# Mutating a minibinder against a Rhizobiaceae pentapeptide repeat protein

The starting design was an 88-residue minibinder that laid its helix and several strands against a pentapeptide repeat-containing protein from Rhizobiaceae.

Target sequence, possibly one domain of the protein: MSSLFERLVWQAGAEFRQGRNIGGAALGRFAGISAAALLLASGAAQSAFAGDCDNVVAAPGIDWSSCSKTNIMLPGSDLHGANLAGAHFDSTDLSNANLTSANLEKATLVRTWLKNARAEGTNFAKIEAYRSDFSNVVANGATFANAELQRAEFSGAQLANVDFQKAELGRADFDKAVLTGVNFSFANLSRATLSGVTIQGPVTFGGAFLYLTRIEGIDLSAATGLVQTQVNLACGDQTTILPPGLKAPGSWPCPPDDKD

Starting design: MSKYLEVEVRKLSDDDEPLPDSETYKFRLDEVETEEEAIEAMKDLGEALVRVFEKNGVEVKDVKETDENVIIYAEYDGKKYRITVTPV

All structures and binding outcomes here were computed, not measured.

The binder's helix and neighbouring strands cradled the target's N-terminal helix, covering its hydrophobic F5, L8, V9, A12 and F16. The binder's helix and third strand also met target loops bearing S190, R191, F209, Y211 and L212. Each round mutated the parent sequence, meaning the best design so far, and was compared with it.

## The hydrophobic faces

Round 1, V50→M + V63→F, gave a poorer predicted binder. Both valines had rested against target Y211, with V50 also meeting target F209 and L233. Larger side chains may have crowded this patch, but the variant could not be placed reliably enough to tell.

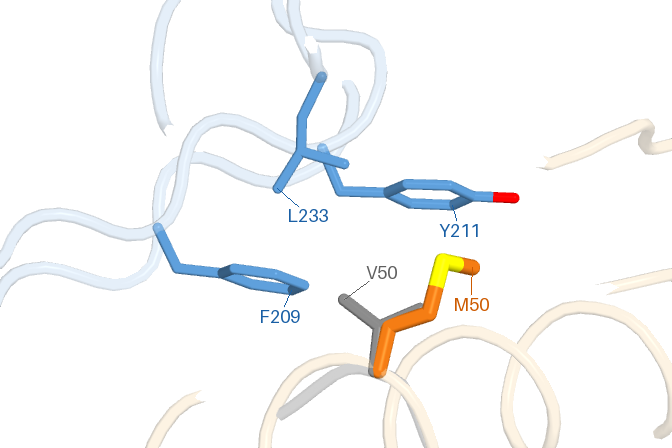
V50→M beside target F209, Y211 and L233, with the old side chain gray, the new one orange and target residues blue. Only one of the repeated predictions is pictured each time, with dashes for its possible hydrogen bonds; the text counts only contacts that most of the models share.

In round 2, K11→W + L49→Y, predicted affinity decreased. Binder K11 had only grazed target M1, whereas L49 sat against target V9 and A12. The new arrangement was uncertain, though tyrosine plausibly needed more room than the two helices allowed.

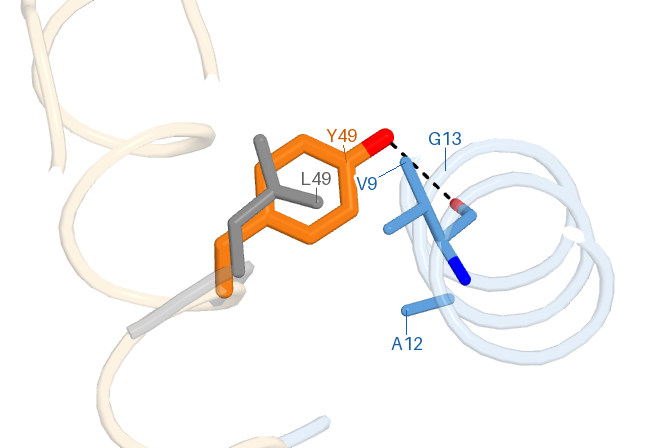
L49→Y with target V9, A12 and G13.

Round 3, Y25→A + E47→L, was expected to hurt. On the second strand, Y25 had covered target E6, V9 and W10. On the helix, E47 had hydrogen-bonded to target S190, formed a salt bridge with R191 and leaned on F209 and Y211. No dependable complex emerged, and losing either the ring or the carboxylate could explain the result.

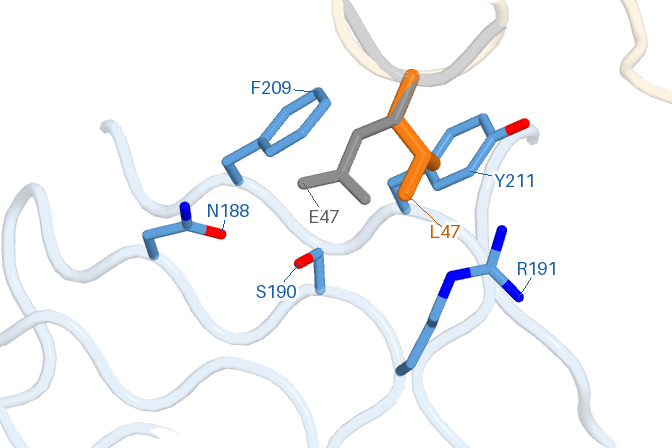
E47→L, overlaid on the parent's pose, near target S190, R191, F209 and Y211.

Round 4, A41→S + L45→V, was predicted to be harmless but no improvement, so the parent sequence stayed. Both helix positions still touched target F16, although binder L5 lost target F16 and binder Y25 lost target W10. This face apparently tolerated modest changes in size.

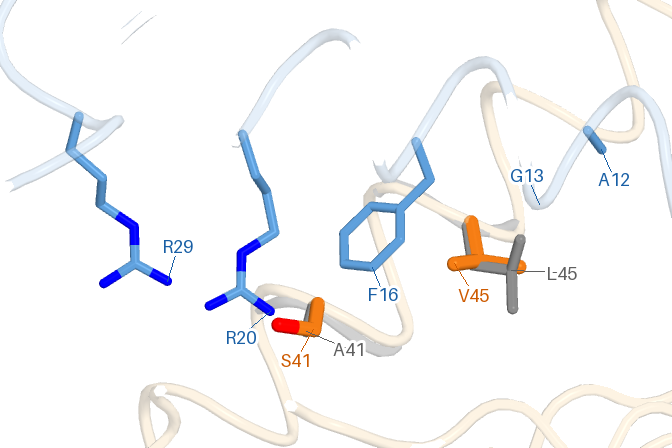
A41→S + L45→V with target A12, G13, F16 and R20.

With Y25→M + L49→W in round 5, predicted binding was far weaker. Both original residues had helped enclose target V9. Replacing a flat ring with a flexible chain while inserting a bulky indole may have disrupted that enclosure, although the new contacts were unresolved.

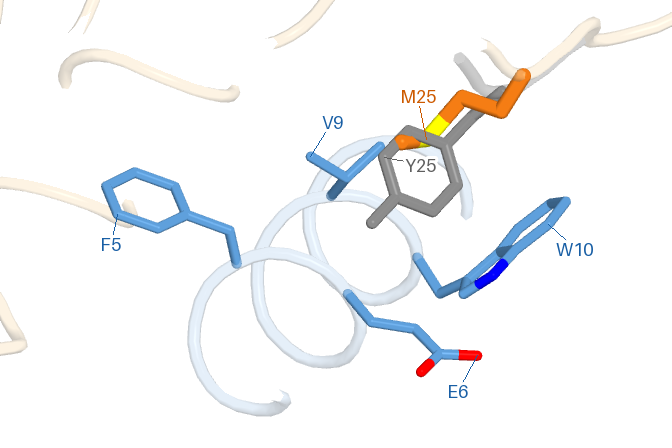
Y25→M, overlaid on the parent's pose, near target F5, E6, V9 and W10.

## The polar contacts and their aromatic neighbours

Round 6, E47→K + D62→K, was predicted to be harmful. It reversed the charge facing target R191 and replaced the third-strand aspartate that hydrogen-bonded to target S251. Repulsion from the arginine was a possible cause, with no trustworthy structure to confirm it.

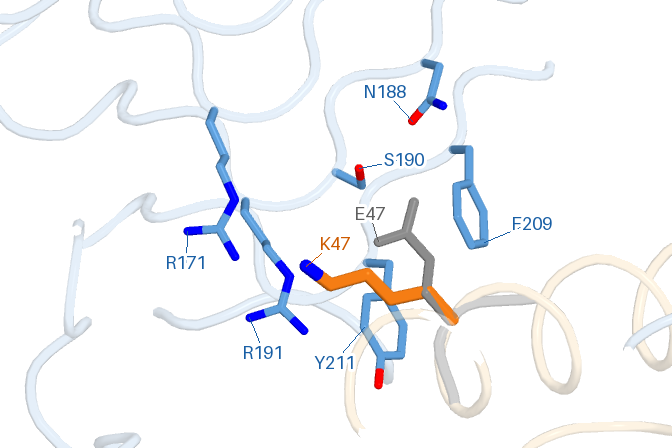
E47→K, overlaid on the parent's pose, near target R171, S190 and R191.

Round 7 brought K26→L + D62→E, and predicted affinity decreased. Binder K26 had scarcely reached target W10. Glutamate kept the charge of D62, but its extra length may have spoiled the hydrogen bond to target S251. The variant's placement remained unclear.

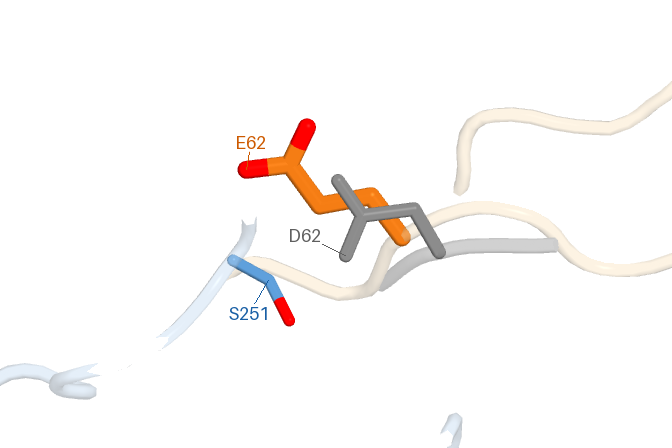
D62→E beside target S251.

Round 8, E47→Q + E65→A, produced a poorer predicted binder. Both glutamates had paired with target R191, and E65, on the third strand, also hydrogen-bonded to target Y211 and touched L212. Neutralizing both may have left the arginine short of partners, though the model was inconclusive.

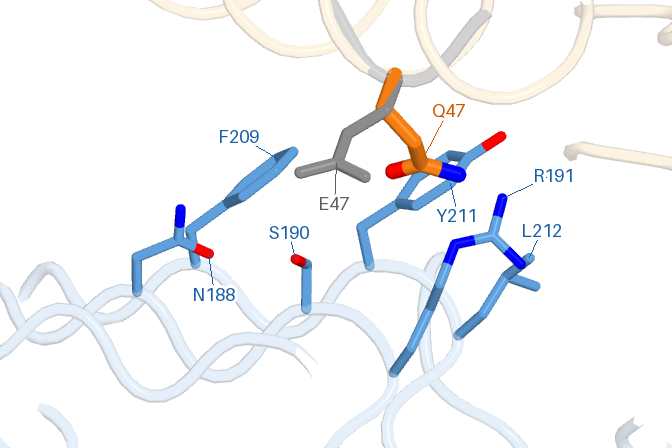
E47→Q, overlaid on the parent's pose, near target S190, R191 and Y211.

In round 9, D44→H + D62→P was expected to hurt. Helix residue D44 had lain against target F16 and formed a salt bridge with target R20. The new geometry was uncertain, but histidine lacks the negative charge, and proline could have distorted the strand facing target S251.

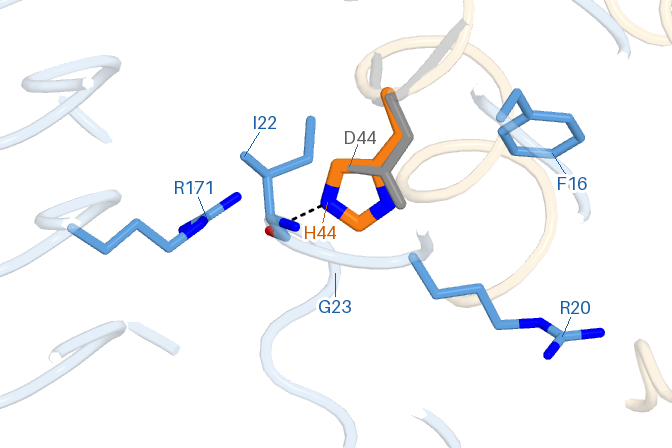
D44→H with target F16, R20 and R171.

After Y25→F + E47→K in round 10, predicted binding was weaker. Phenylalanine retained the ring that had covered target V9 and W10, while lysine again reversed the charge near target R191. The reversal seemed the likelier cause, but without a reliable complex the lost hydroxyl could not be dismissed.

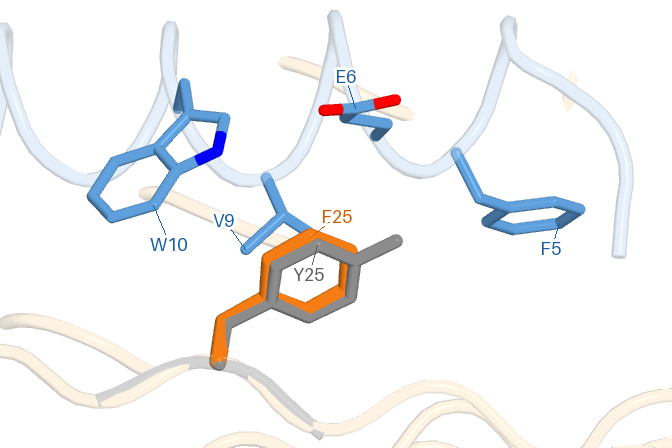
Y25→F, overlaid on the parent's pose, near target E6, V9 and W10.

Round 11, E40→Y + E47→D, was predicted to be harmful. Tyrosine removed the helix charge that had paired with target R171, and the shorter aspartate may have fallen short of target S190. Neither new side chain could be located with confidence.

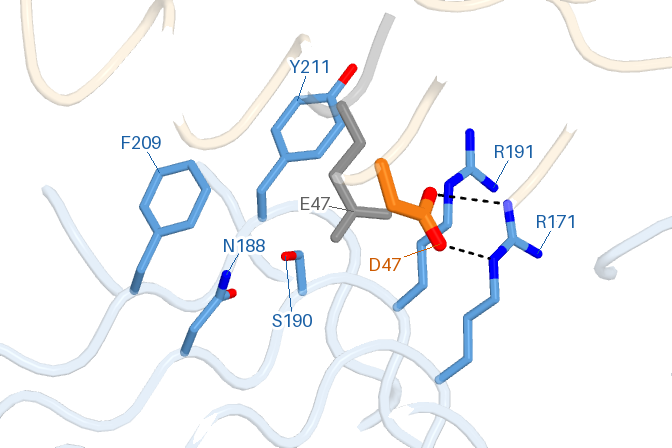
E47→D with target R171, S190, R191 and Y211.

Round 12 combined F53→Y + E65→R, and predicted affinity decreased. Binder F53 had nestled against target F5 and L8, a nonpolar setting that may not suit a hydroxyl. Arginine could also have repelled target R191. No firm binding mode emerged to separate these possibilities.

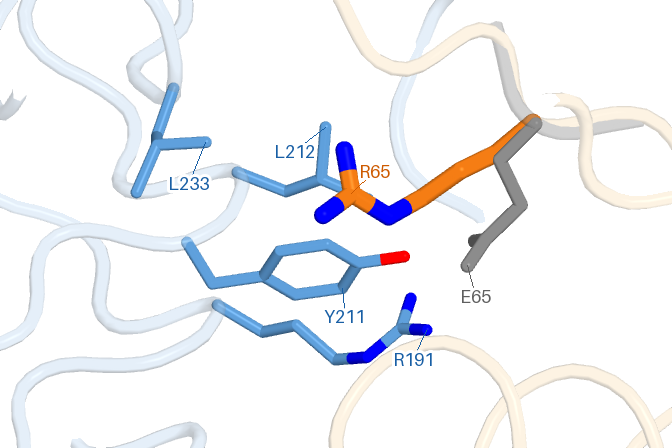
E65→R, overlaid on the parent's pose, near target R191, Y211 and L212.

With A41→D + E47→N, round 13 yielded a poorer predicted binder. A charge replaced the small alanine against target F16, and asparagine offered the target loops less reach than glutamate and no charge. Either could have mattered, and the modelled placement was doubtful.

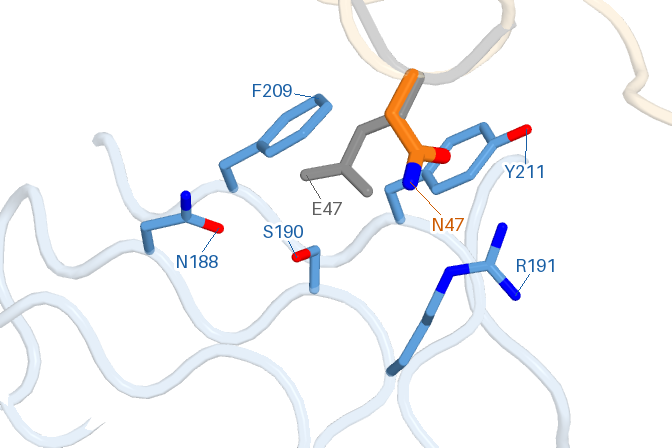
E47→N, overlaid on the parent's pose, near target S190, R191 and F209.

## The rim near the target's N-terminus

Round 14, K11→E + E31→D, was expected to help, and the variant became the parent sequence. Binder K11 had only brushed target M1, and neither new residue held a steady target contact. Elsewhere, binder E23 gained packing against target S2. These contacts did not clearly explain the improvement.

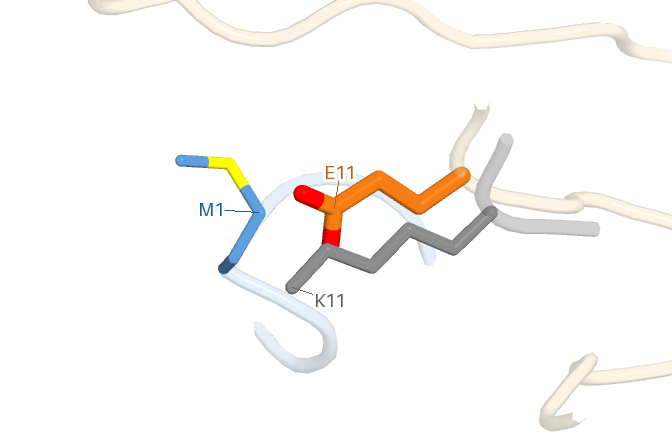
K11→E with target M1.

In round 15, E23→H + R51→K, predicted binding was weaker, and the pair was dropped. Histidine touched target M1 in place of the glutamate's hydrogen bond and packing with target S2. Lysine lay against target F209, as arginine had. The lost hydrogen bond or the smaller charged group may have been responsible.

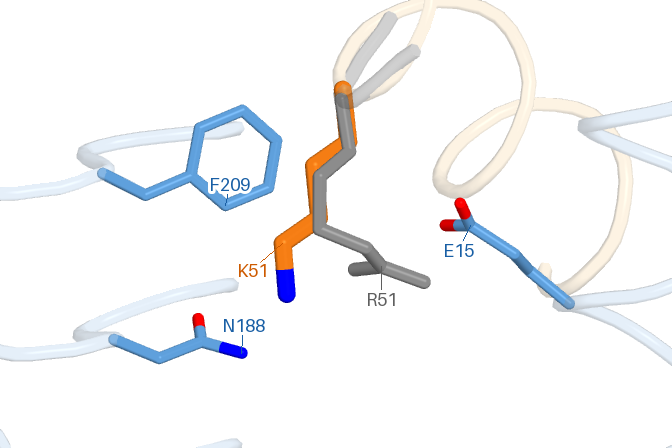
R51→K with target E15, N188 and F209.

## The first and third strands

Round 16 introduced V7→W + E65→L, and predicted affinity increased, so both mutations were carried forward. Tryptophan touched target V9, as valine had. Leucine gave up the salt bridge to target R191 but extended its packing from target L212 to C254 and P255, a nonpolar patch that plausibly suited it.

Target R191 also switched from binder E47 to E40, and the like-charged binder K43 came near it. Binder V60 left target L233, while binder D67 no longer sat near the like-charged target D258. Neither mutation could be credited alone.

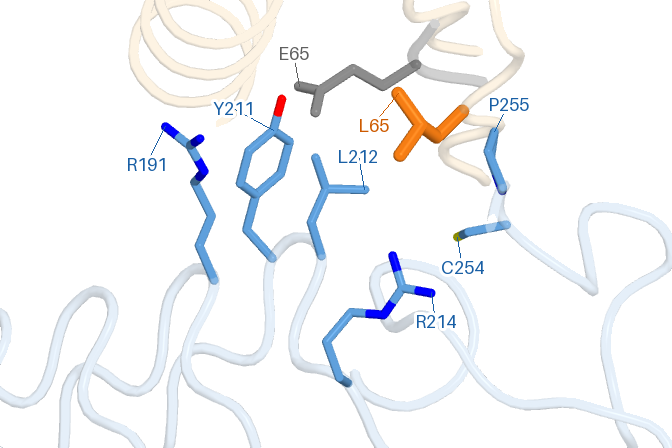
E65→L with target R191, L212, C254 and P255.

Round 17, W7→V + E68→K, gave a far better predicted binder and was kept. The restored valine still met target V9, suggesting that tryptophan's bulk was unnecessary. Binder loop position 68 had no lasting target contact before or after, so the contacts left this large gain unexplained.

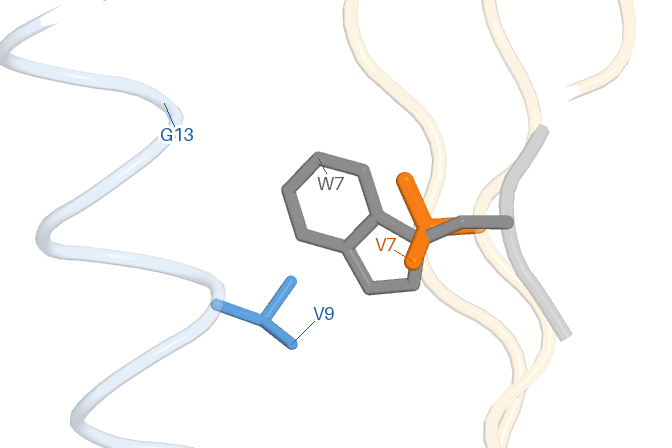
W7→V beside target V9 and G13.

## The whole interface

The round 17 design was the best overall, with far stronger predicted binding than the start. It carried K11→E + E31→D + E65→L + E68→K.

Final sequence: MSKYLEVEVRELSDDDEPLPDSETYKFRLDDVETEEEAIEAMKDLGEALVRVFEKNGVEVKDVKLTDKNVIIYAEYDGKKYRITVTPV

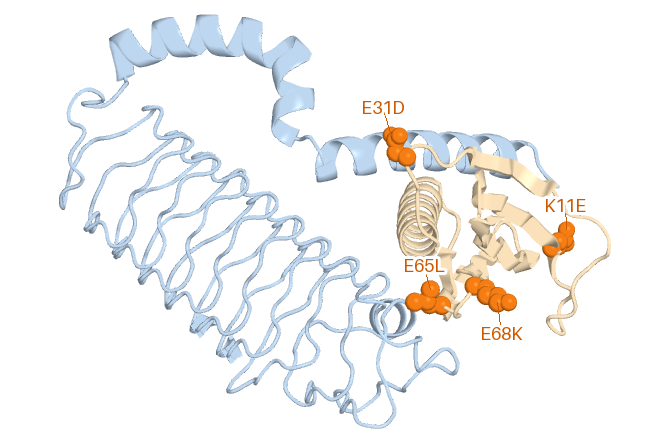
The final complex, with the target pale blue, the binder pale orange and side chains that differ from the start as orange spheres.

Around the target's N-terminal helix, the predictions favored a fitted hydrophobic surface: aliphatic residues at binder positions 7, 45, 49 and 52, small ones at 41 and 48, and aromatics at 25, 27 and 53. Against the target's loops, they favored binder V50 and V63 on target Y211, and binder L65 on target L212, C254 and P255.

They also favored acids at binder positions 30, 40 and 44, facing the target's arginines, and glutamate at 47. Every variant replacing E47 fared worse, perhaps because of its fit against target S190, F209 and Y211, since its salt bridge appeared dispensable.

The predictions argued against extra bulk at binder positions 49, 50 and 63, replacing Y25 or D62, and positive charge at 47 or 65. Because mutations always came in pairs, each of these single-position preferences remains an inference.